User: The target is a flavodoxin from Coriobacteriia: MKTLVAYFSHAGQNHVNGQIVELEHGNAEVLAGFAAKACGGDLFHIERAQLYPADYRECVKESVAELKSKARPELAADRDVSGYDRVIVVFPNWCGTMPMPVYTFLEGHDFAGKEVWPLCTHEGSGLGQIESHFAAACPGATIHAGLAIKGSEAPASADAVAAWLA

The starting nanobody is: EVQLVESGGGVVQPGGSLRLSCAASGFGDGVYDMYWYRQAAGIERELIARITWLLDTEYVDSVKGRFTISRDNSENTMYLQMNSLRAEDTGLYYCAKEEWTTLDYLGPKIWGQGTLVTVSS

Folding the sequences together gives this model.
Amino acid sequence: MKTLVAYFSHAGQNHVNGQIVELEHGNAEVLAGFAAKACGGDLFHIERAQLYPADYRECVKESVAELKSKARPELAADRDVSGYDRVIVVFPNWCGTMPMPVYTFLEGHDFAGKEVWPLCTHEGSGLGQIESHFAAACPGATIHAGLAIKGSEAPASADAVAAWLA
Amino acid sequence: EVQLVESGGGVVQPGGSLRLSCAASGFGDGVYDMYWYRQAAGIERELIARITWLLDTEYVDSVKGRFTISRDNSENTMYLQMNSLRAEDTGLYYCAKEEWTTLDYLGPKIWGQGTLVTVSS
Repeated sequence: MKTLVAYFSHAGQNHVNGQIVELEHGNAEVLAGFAAKACGGDLFHIERAQLYPADYRECVKESVAELKSKARPELAADRDVSGYDRVIVVFPNWCGTMPMPVYTFLEGHDFAGKEVWPLCTHEGSGLGQIESHFAAACPGATIHAGLAIKGSEAPASADAVAAWLA
Repeated sequence: EVQLVESGGGVVQPGGSLRLSCAASGFGDGVYDMYWYRQAAGIERELIARITWLLDTEYVDSVKGRFTISRDNSENTMYLQMNSLRAEDTGLYYCAKEEWTTLDYLGPKIWGQGTLVTVSS
């Protein structure tokens, strides 16, 4: 089975355990690393062509505006998924769903006949309705039961990610 | 300041219908999830329906197929269409909202004052 680990992650200012902290690596990036190590998957960074603002509050405003307008922002790079049997998608839960760049990635490719495995970080919201959002974005794919990891716990979650993939 | 105002409550016979509204005011340009709760005498407030900003809906089993939650994000208004009403649906109906105060965390629930629904034969 050939696996792609596609991740969106925002380094820099993040909300963690009720405080704004500076992260050298975003929590979703950390989990993507654990997933790739556990399954031998290829890594792909889902990144908006123009970076979000470094200031946390400006990032929130811009992300909320994207959600309200149903934007599909352009990505910095693309990855052909046709050669993969499974795609693990790692992302923060933003406002109850995937960040808009993740939607751009999902809607820009054909996932029919593939397994799609959602792995999200959150600060208390869990998975919410994310599995159904993936099903709508990836027609014909098998959406695996997702895993939600609290962002503050991400660095300690290698075993949980490996177990989920087992 | 943030305010939620319910309307549409009243007295109705079993089998009847009501449509509740909840208008939100005083909010900025954020996104939020909304809820209908009800409270019958002597019991704690219970969730009956939820609708997200993206219009995902959830219902408790006792109202599935009878109640429909909806919202108009452009007017900051939520609705509850209640059909096939029963005596046990009697209670004070509250709307509530939770705003995404950060990208990955819902803020505390903000409540309306409630609108009374009485289903009596």

Where is the site?

Expert: It spans target helix residues, including V60, V64, L67, K68 and H133, strand residues H15 and H122, and loops around C95, E123 and Q129. All structures and binding effects here are computed, and none has been checked by experiment.

Numbering is sequential along each chain, rather than by an antibody scheme. In each contact I name the binder residue first and its target partners second. Edits join the baseline, the best design so far, only when the modelled interface improves.

User: What does D29Y/D56Y/L103V do?

Expert: D29's backbone hydrogen-bonds to K68, and D56 bonds to H133. L103 rests against V60, S63 and W94, with backbone bonds to target Y56 and C95. The modelled interface deteriorates sharply. The pose shifts, those bonds disappear, and V103 only grazes V60, perhaps too short for this patch.

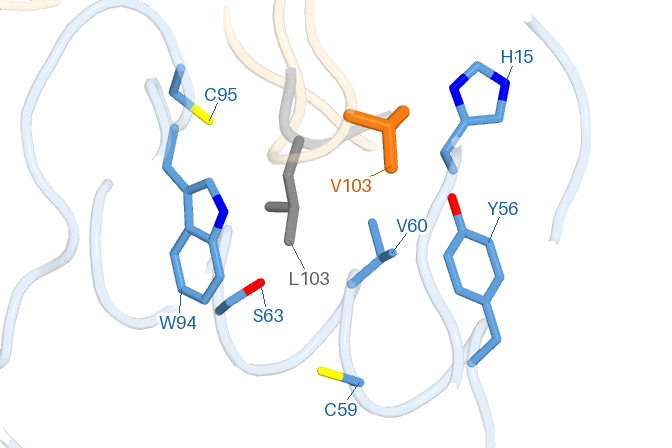
L103V near target V60 and W94, with the old side chain gray, the new orange and target residues blue. Each close-up shows one of several predicted models, with close polar atoms joined by dashes; the description keeps to bonds found in a majority of the models.

User: And W100F/L103Y?

Expert: W100 lies against C95, G96 and S125, and L103 against V60, S63 and W94. The modelled interface deteriorates. F100 keeps only C95, while binder Y103 meets target Y56, C59, V60 and W94. The smaller ring at 100 may cover too little.

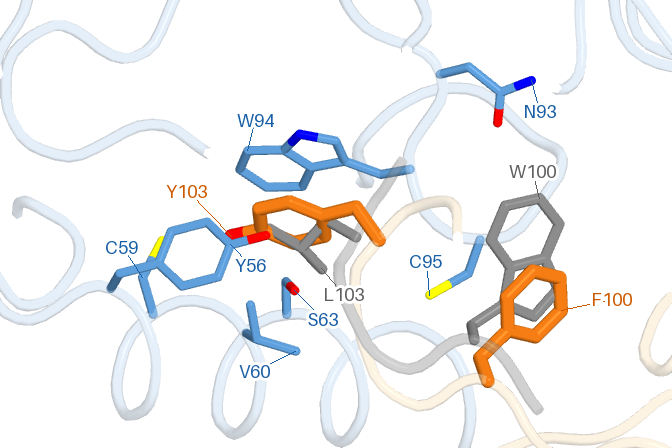
W100F/L103Y beside target V60, W94 and C95.

User: What about G30Y/Y105S?

Expert: G30 skims V64 and K68, while Y105 leans on H15 and E123. The modelled interface improves, making this the baseline. Both new residues touch only lightly, but D104 gains a hydrogen bond to H15, possibly because serine leaves it room.

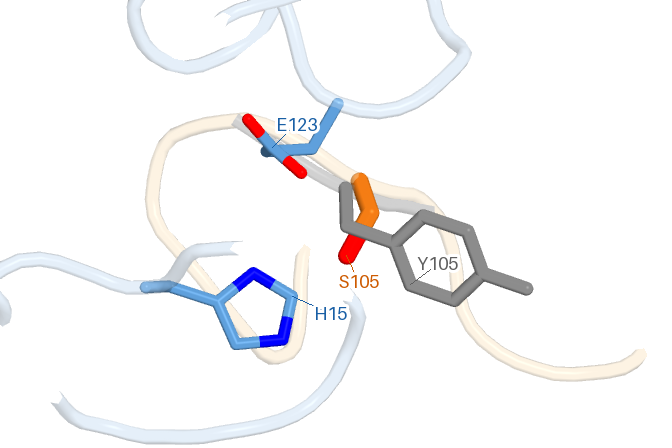
Y105S beside target H15 and E123.

User: How does F27A/V31W fare?

Expert: F27 has no stable contact; V31 nestles against L67, K68 and C95. The modelled interface deteriorates greatly. W31 merely brushes V64, suggesting it cannot fit valine's niche.

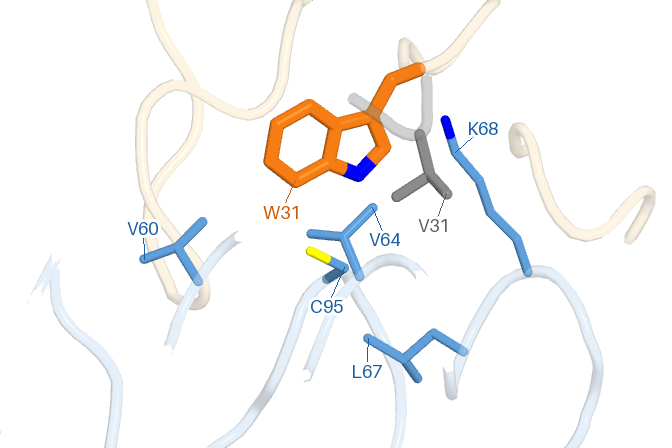
V31W near target V64, L67 and C95.

User: And F27E/V31W?

Expert: Of the two old residues, again only V31 engages the target, and the modelled interface again deteriorates greatly. E27 finds no partner, and W31 settles on V60 and V64, apparently a poor substitute for valine's contacts.

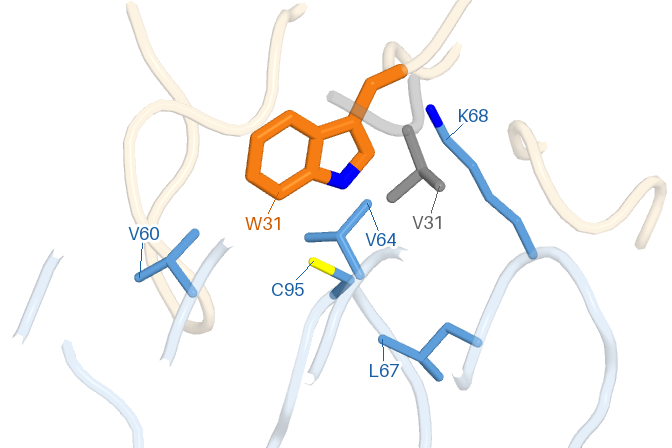
V31W near target V60, V64 and K68.

User: What happens with G28N/V31A/L103Q?

Expert: G28 grazes K68, V31 fills its niche, and L103 contacts V60 and W94. The modelled interface deteriorates severely. No reliable pose emerges, plausibly because two hydrophobic anchors go at once.

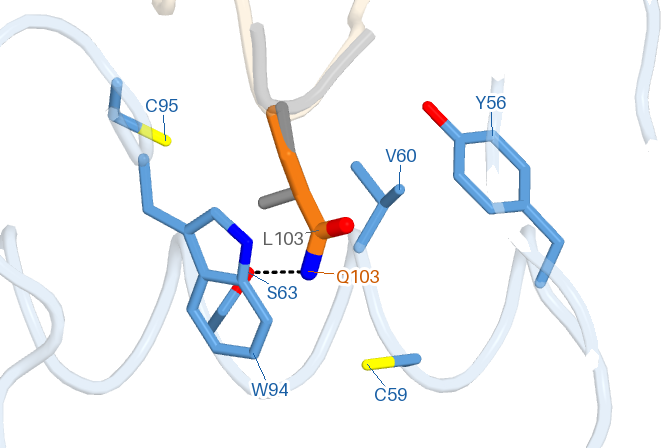
L103Q near target V60 and W94.

User: And a round of Y30W/V31D/D104L?

Expert: Y30 skims V64 and K68, V31 meets L67, K68 and C95, and D104 bonds to H15 beside the like-charged E123. There is a large deterioration, with the modelled interface left uncertain. Placing a charge in valine's niche may outweigh any relief from repulsion.

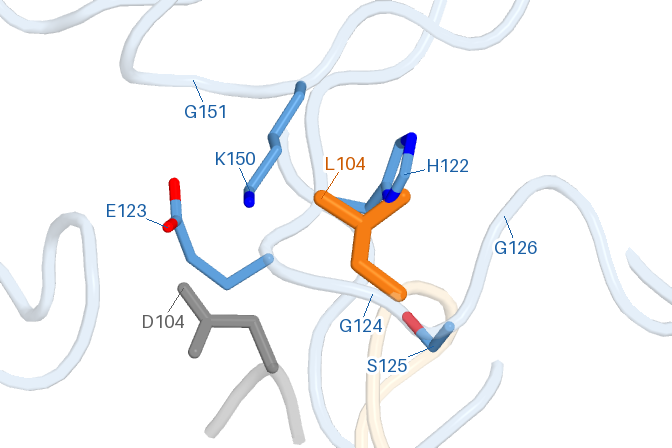
D104L overlaid on the baseline pose, near target H122, E123 and S125.

User: What of D29E/Y30K/E58R?

Expert: D29 and Y30 lightly touch V64 and K68, and E58 hydrogen-bonds to Q129. The modelled interface deteriorates. E29's backbone bonds to K68, but K30 loses contact and R58 only grazes Q129. The added positive charges may be unwelcome.

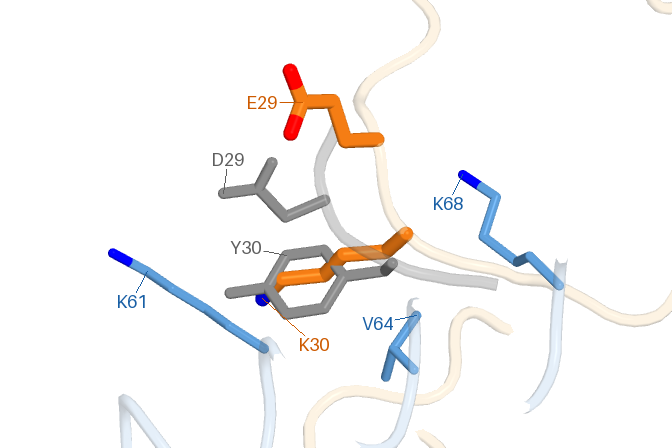
D29E/Y30K near target K61, V64 and K68.

User: And W53E/D104Y?

Expert: W53 lies against K68; D104 contacts H15 and E123. The modelled interface deteriorates sharply. Yet E53 still meets K68, and Y104 contacts P92 and E123 and bonds to W94. V31 loses K68, but the contacts hardly explain so large a drop.

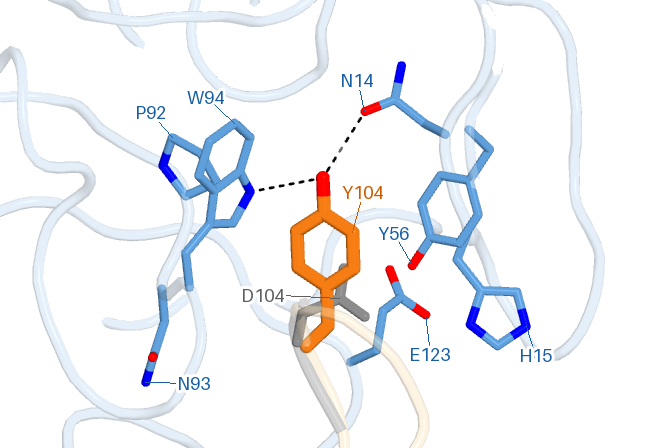
D104Y near target P92, W94 and E123.

User: What does V31N/E58D/S105I do?

Expert: V31 occupies its niche, E58 bonds to Q129, and S105 skims H15 and E123. The modelled interface deteriorates greatly, with no dependable pose. Polar asparagine may suit the niche poorly.

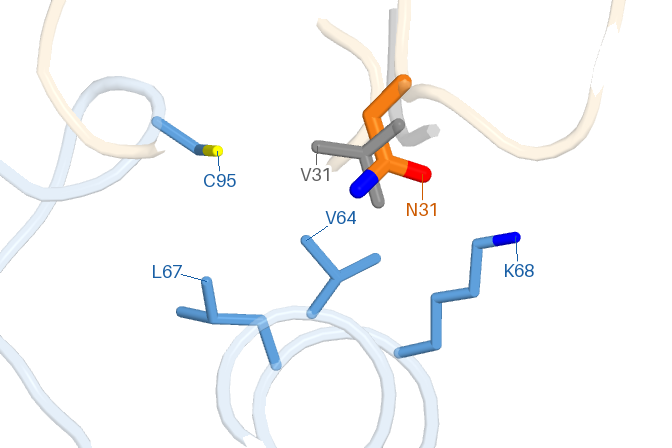
V31N near target L67, K68 and C95.

User: And V31L/W100S?

Expert: Both old residues touch C95, with W100 also covering G96 and S125. The modelled interface deteriorates severely, and the binder cannot be placed reliably. Serine removes a broad ring, and leucine may be too long.

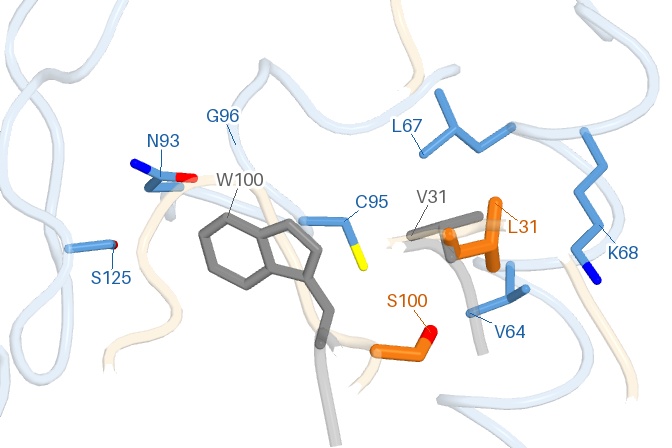
V31L/W100S overlaid on the baseline pose, near target L67, C95 and G96.

User: How about D29F/W100F?

Expert: D29 brushes K61, V64 and K68; W100 covers C95, G96 and S125. The modelled interface deteriorates steeply, leaving no trustworthy pose. Losing an acid near lysines or the ring's polar group could matter.

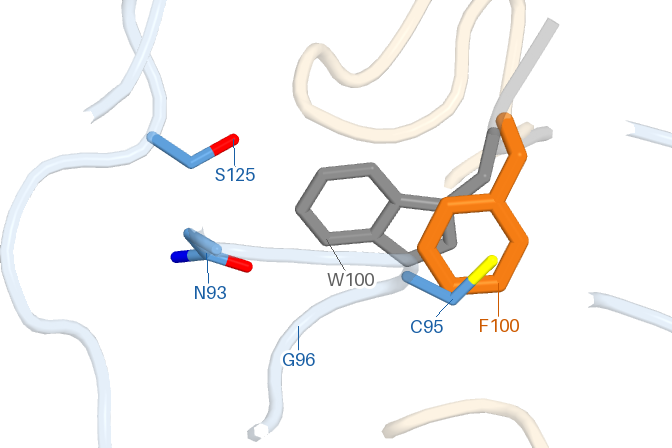
W100F near target C95, G96 and S125.

User: And R50H/W53E?

Expert: R50 grazes Q129, and W53 rests on K68. The modelled interface deteriorates greatly. H50 bonds to Q129, but E53 only skims L67 and K68. Both W53E rounds suggest that a ring serves better here than a charge opposite to lysine's.

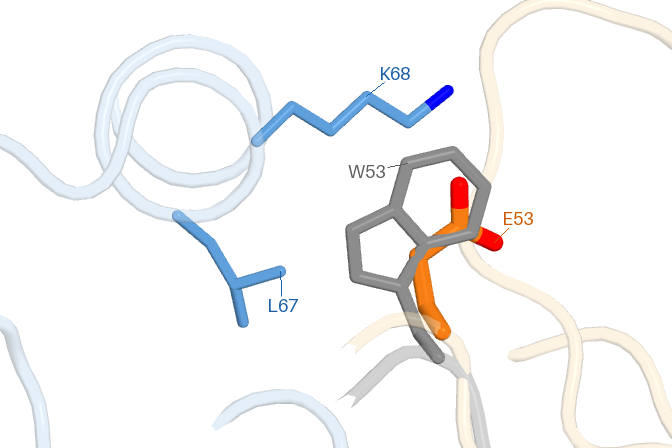
W53E beside target L67 and K68.

User: What happens with T52S/D56I/W100Y?

Expert: T52 has no lasting contact, D56 meets Q129 and H133, and W100 covers C95, G96 and S125. The modelled interface improves, and all three edits join the baseline. S52 hydrogen-bonds to H133, while I56 lies against S132 and H133 with a backbone bond to Q129. Y100 bonds to G96's backbone, probably through the hydroxyl that phenylalanine lacks. These gains seem to outweigh three hydrogen bonds lost elsewhere, though no single edit can take the credit.

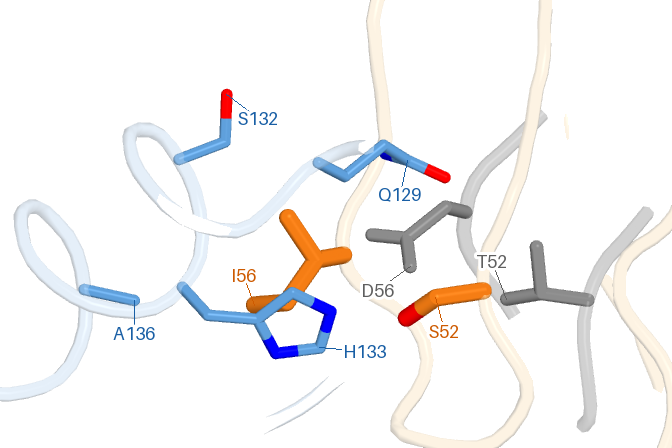
T52S/D56I near target Q129, S132 and H133.

User: And S52R/L54D/T102V?

Expert: S52 bonds to H133, T102 touches H15, and L54 sits among target L67, K70, T97, Y103 and H133. The modelled interface deteriorates severely, with no credible pose. Burying aspartate in leucine's place is probably costly, and arginine may crowd target H133.

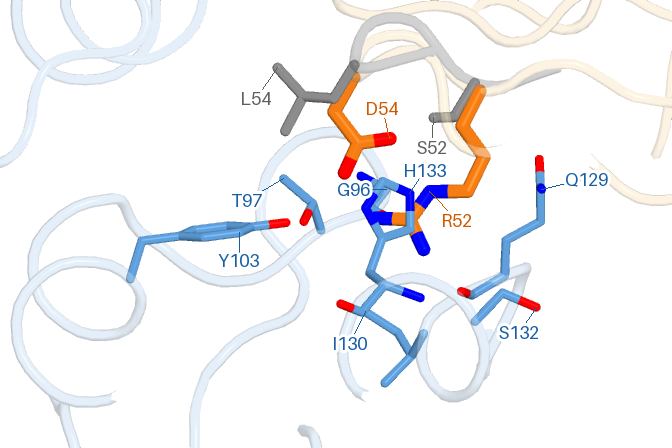
S52R/L54D overlaid on the baseline pose, near target T97, Y103 and H133.

User: What about Y30G/W53Y?

Expert: Y30 now rests on V60 and V64, and W53 on K68. The modelled interface improves, giving a new baseline. G30 only brushes K68, while Y53 reaches both L67 and K68. The smaller ring may fit better, and tyrosine at 30 appears dispensable.

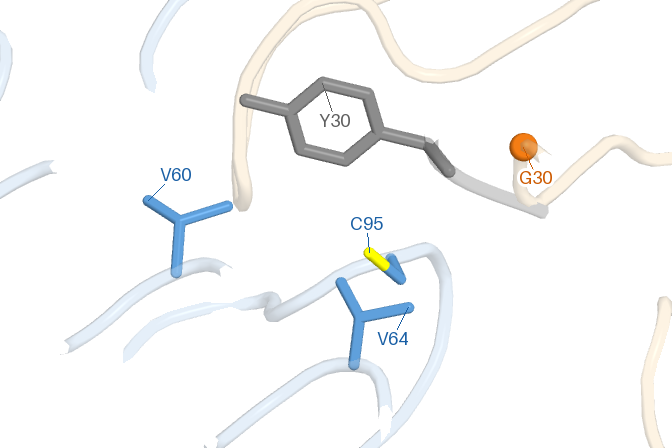
Y30G near target V60, V64 and C95.

User: And G30M/I51K?

Expert: G30 grazes K68, and I51 grazes Q129. The modelled interface deteriorates sharply. M30 gains V60 and V64, but K51 has no steady partner, and R50 and S52 lose their bonds to G128, Q129 and H133. Lysine may disturb the binder's CDR2 loop.

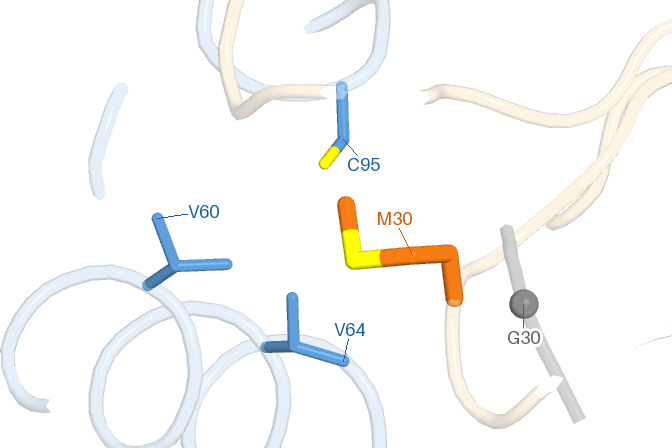
G30M near target V60 and V64.

User: How does V31W/R50Y fare?

Expert: V31 contacts L67 and C95; R50 lies against Q129 and bonds to G128's backbone. The modelled interface deteriorates greatly, and the pose is uncertain. Tryptophan probably overfills the niche, and tyrosine may not replace arginine's bond.

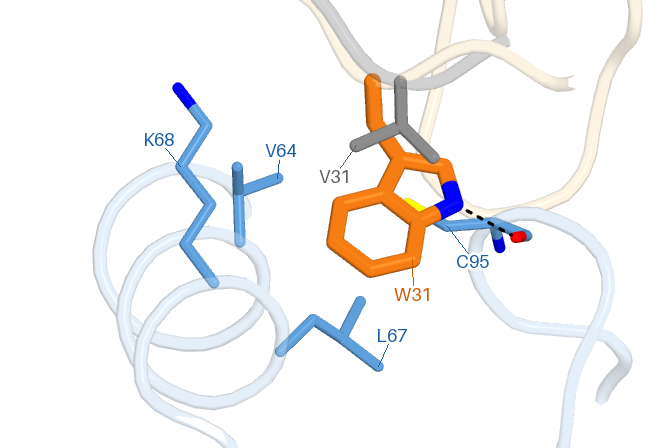
V31W beside target L67 and C95.

User: Which design is best overall?

Expert: The one carrying T52S/W53Y/D56I/W100Y/Y105S, with binder position 30 back at glycine. Its interface is predicted confidently and improves greatly on the start.

Its sequence is: EVQLVESGGGVVQPGGSLRLSCAASGFGDGVYDMYWYRQAAGIERELIARISYLLITEYVDSVKGRFTISRDNSENTMYLQMNSLRAEDTGLYYCAKEEYTTLDSLGPKIWGQGTLVTVSS

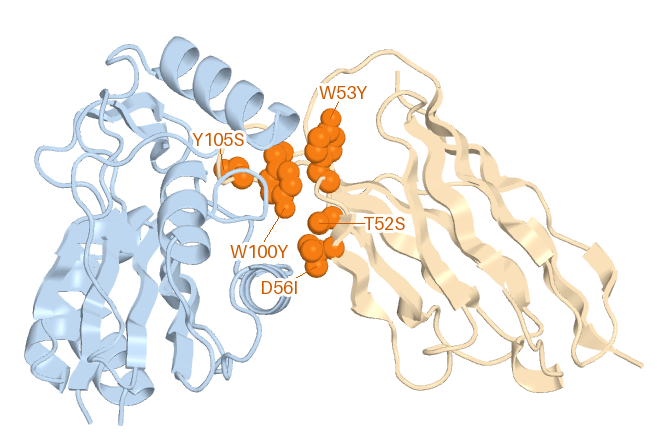
The final complex, with the target pale blue, the binder pale orange and side chains differing from the start as orange spheres.

User: What does this target want from a binder?

Expert: In CDR1, the predictions favor compact, hydrophobic V31 against L67 and C95. In CDR2, they favor aromatic Y53 against L67 and K68, aliphatic L54 and I56 around H133, and hydrogen bonds from R50, small S52 and E58 to G128, H133 and S132, respectively.

In CDR3, they favor a hydrogen-bonding ring, Y100, at G96, and hydrophobic L103 against V60 and W94. D104 pairs its backbone with that of target E123 through S125, and small S105 touches E123.

Since edits always come in groups, these preferences are inferences. The predictions argue against replacing binder V31 or L103, putting acids at 53 or 54, placing bulky hydrophobic residues at 104, or using phenylalanine or serine at 100.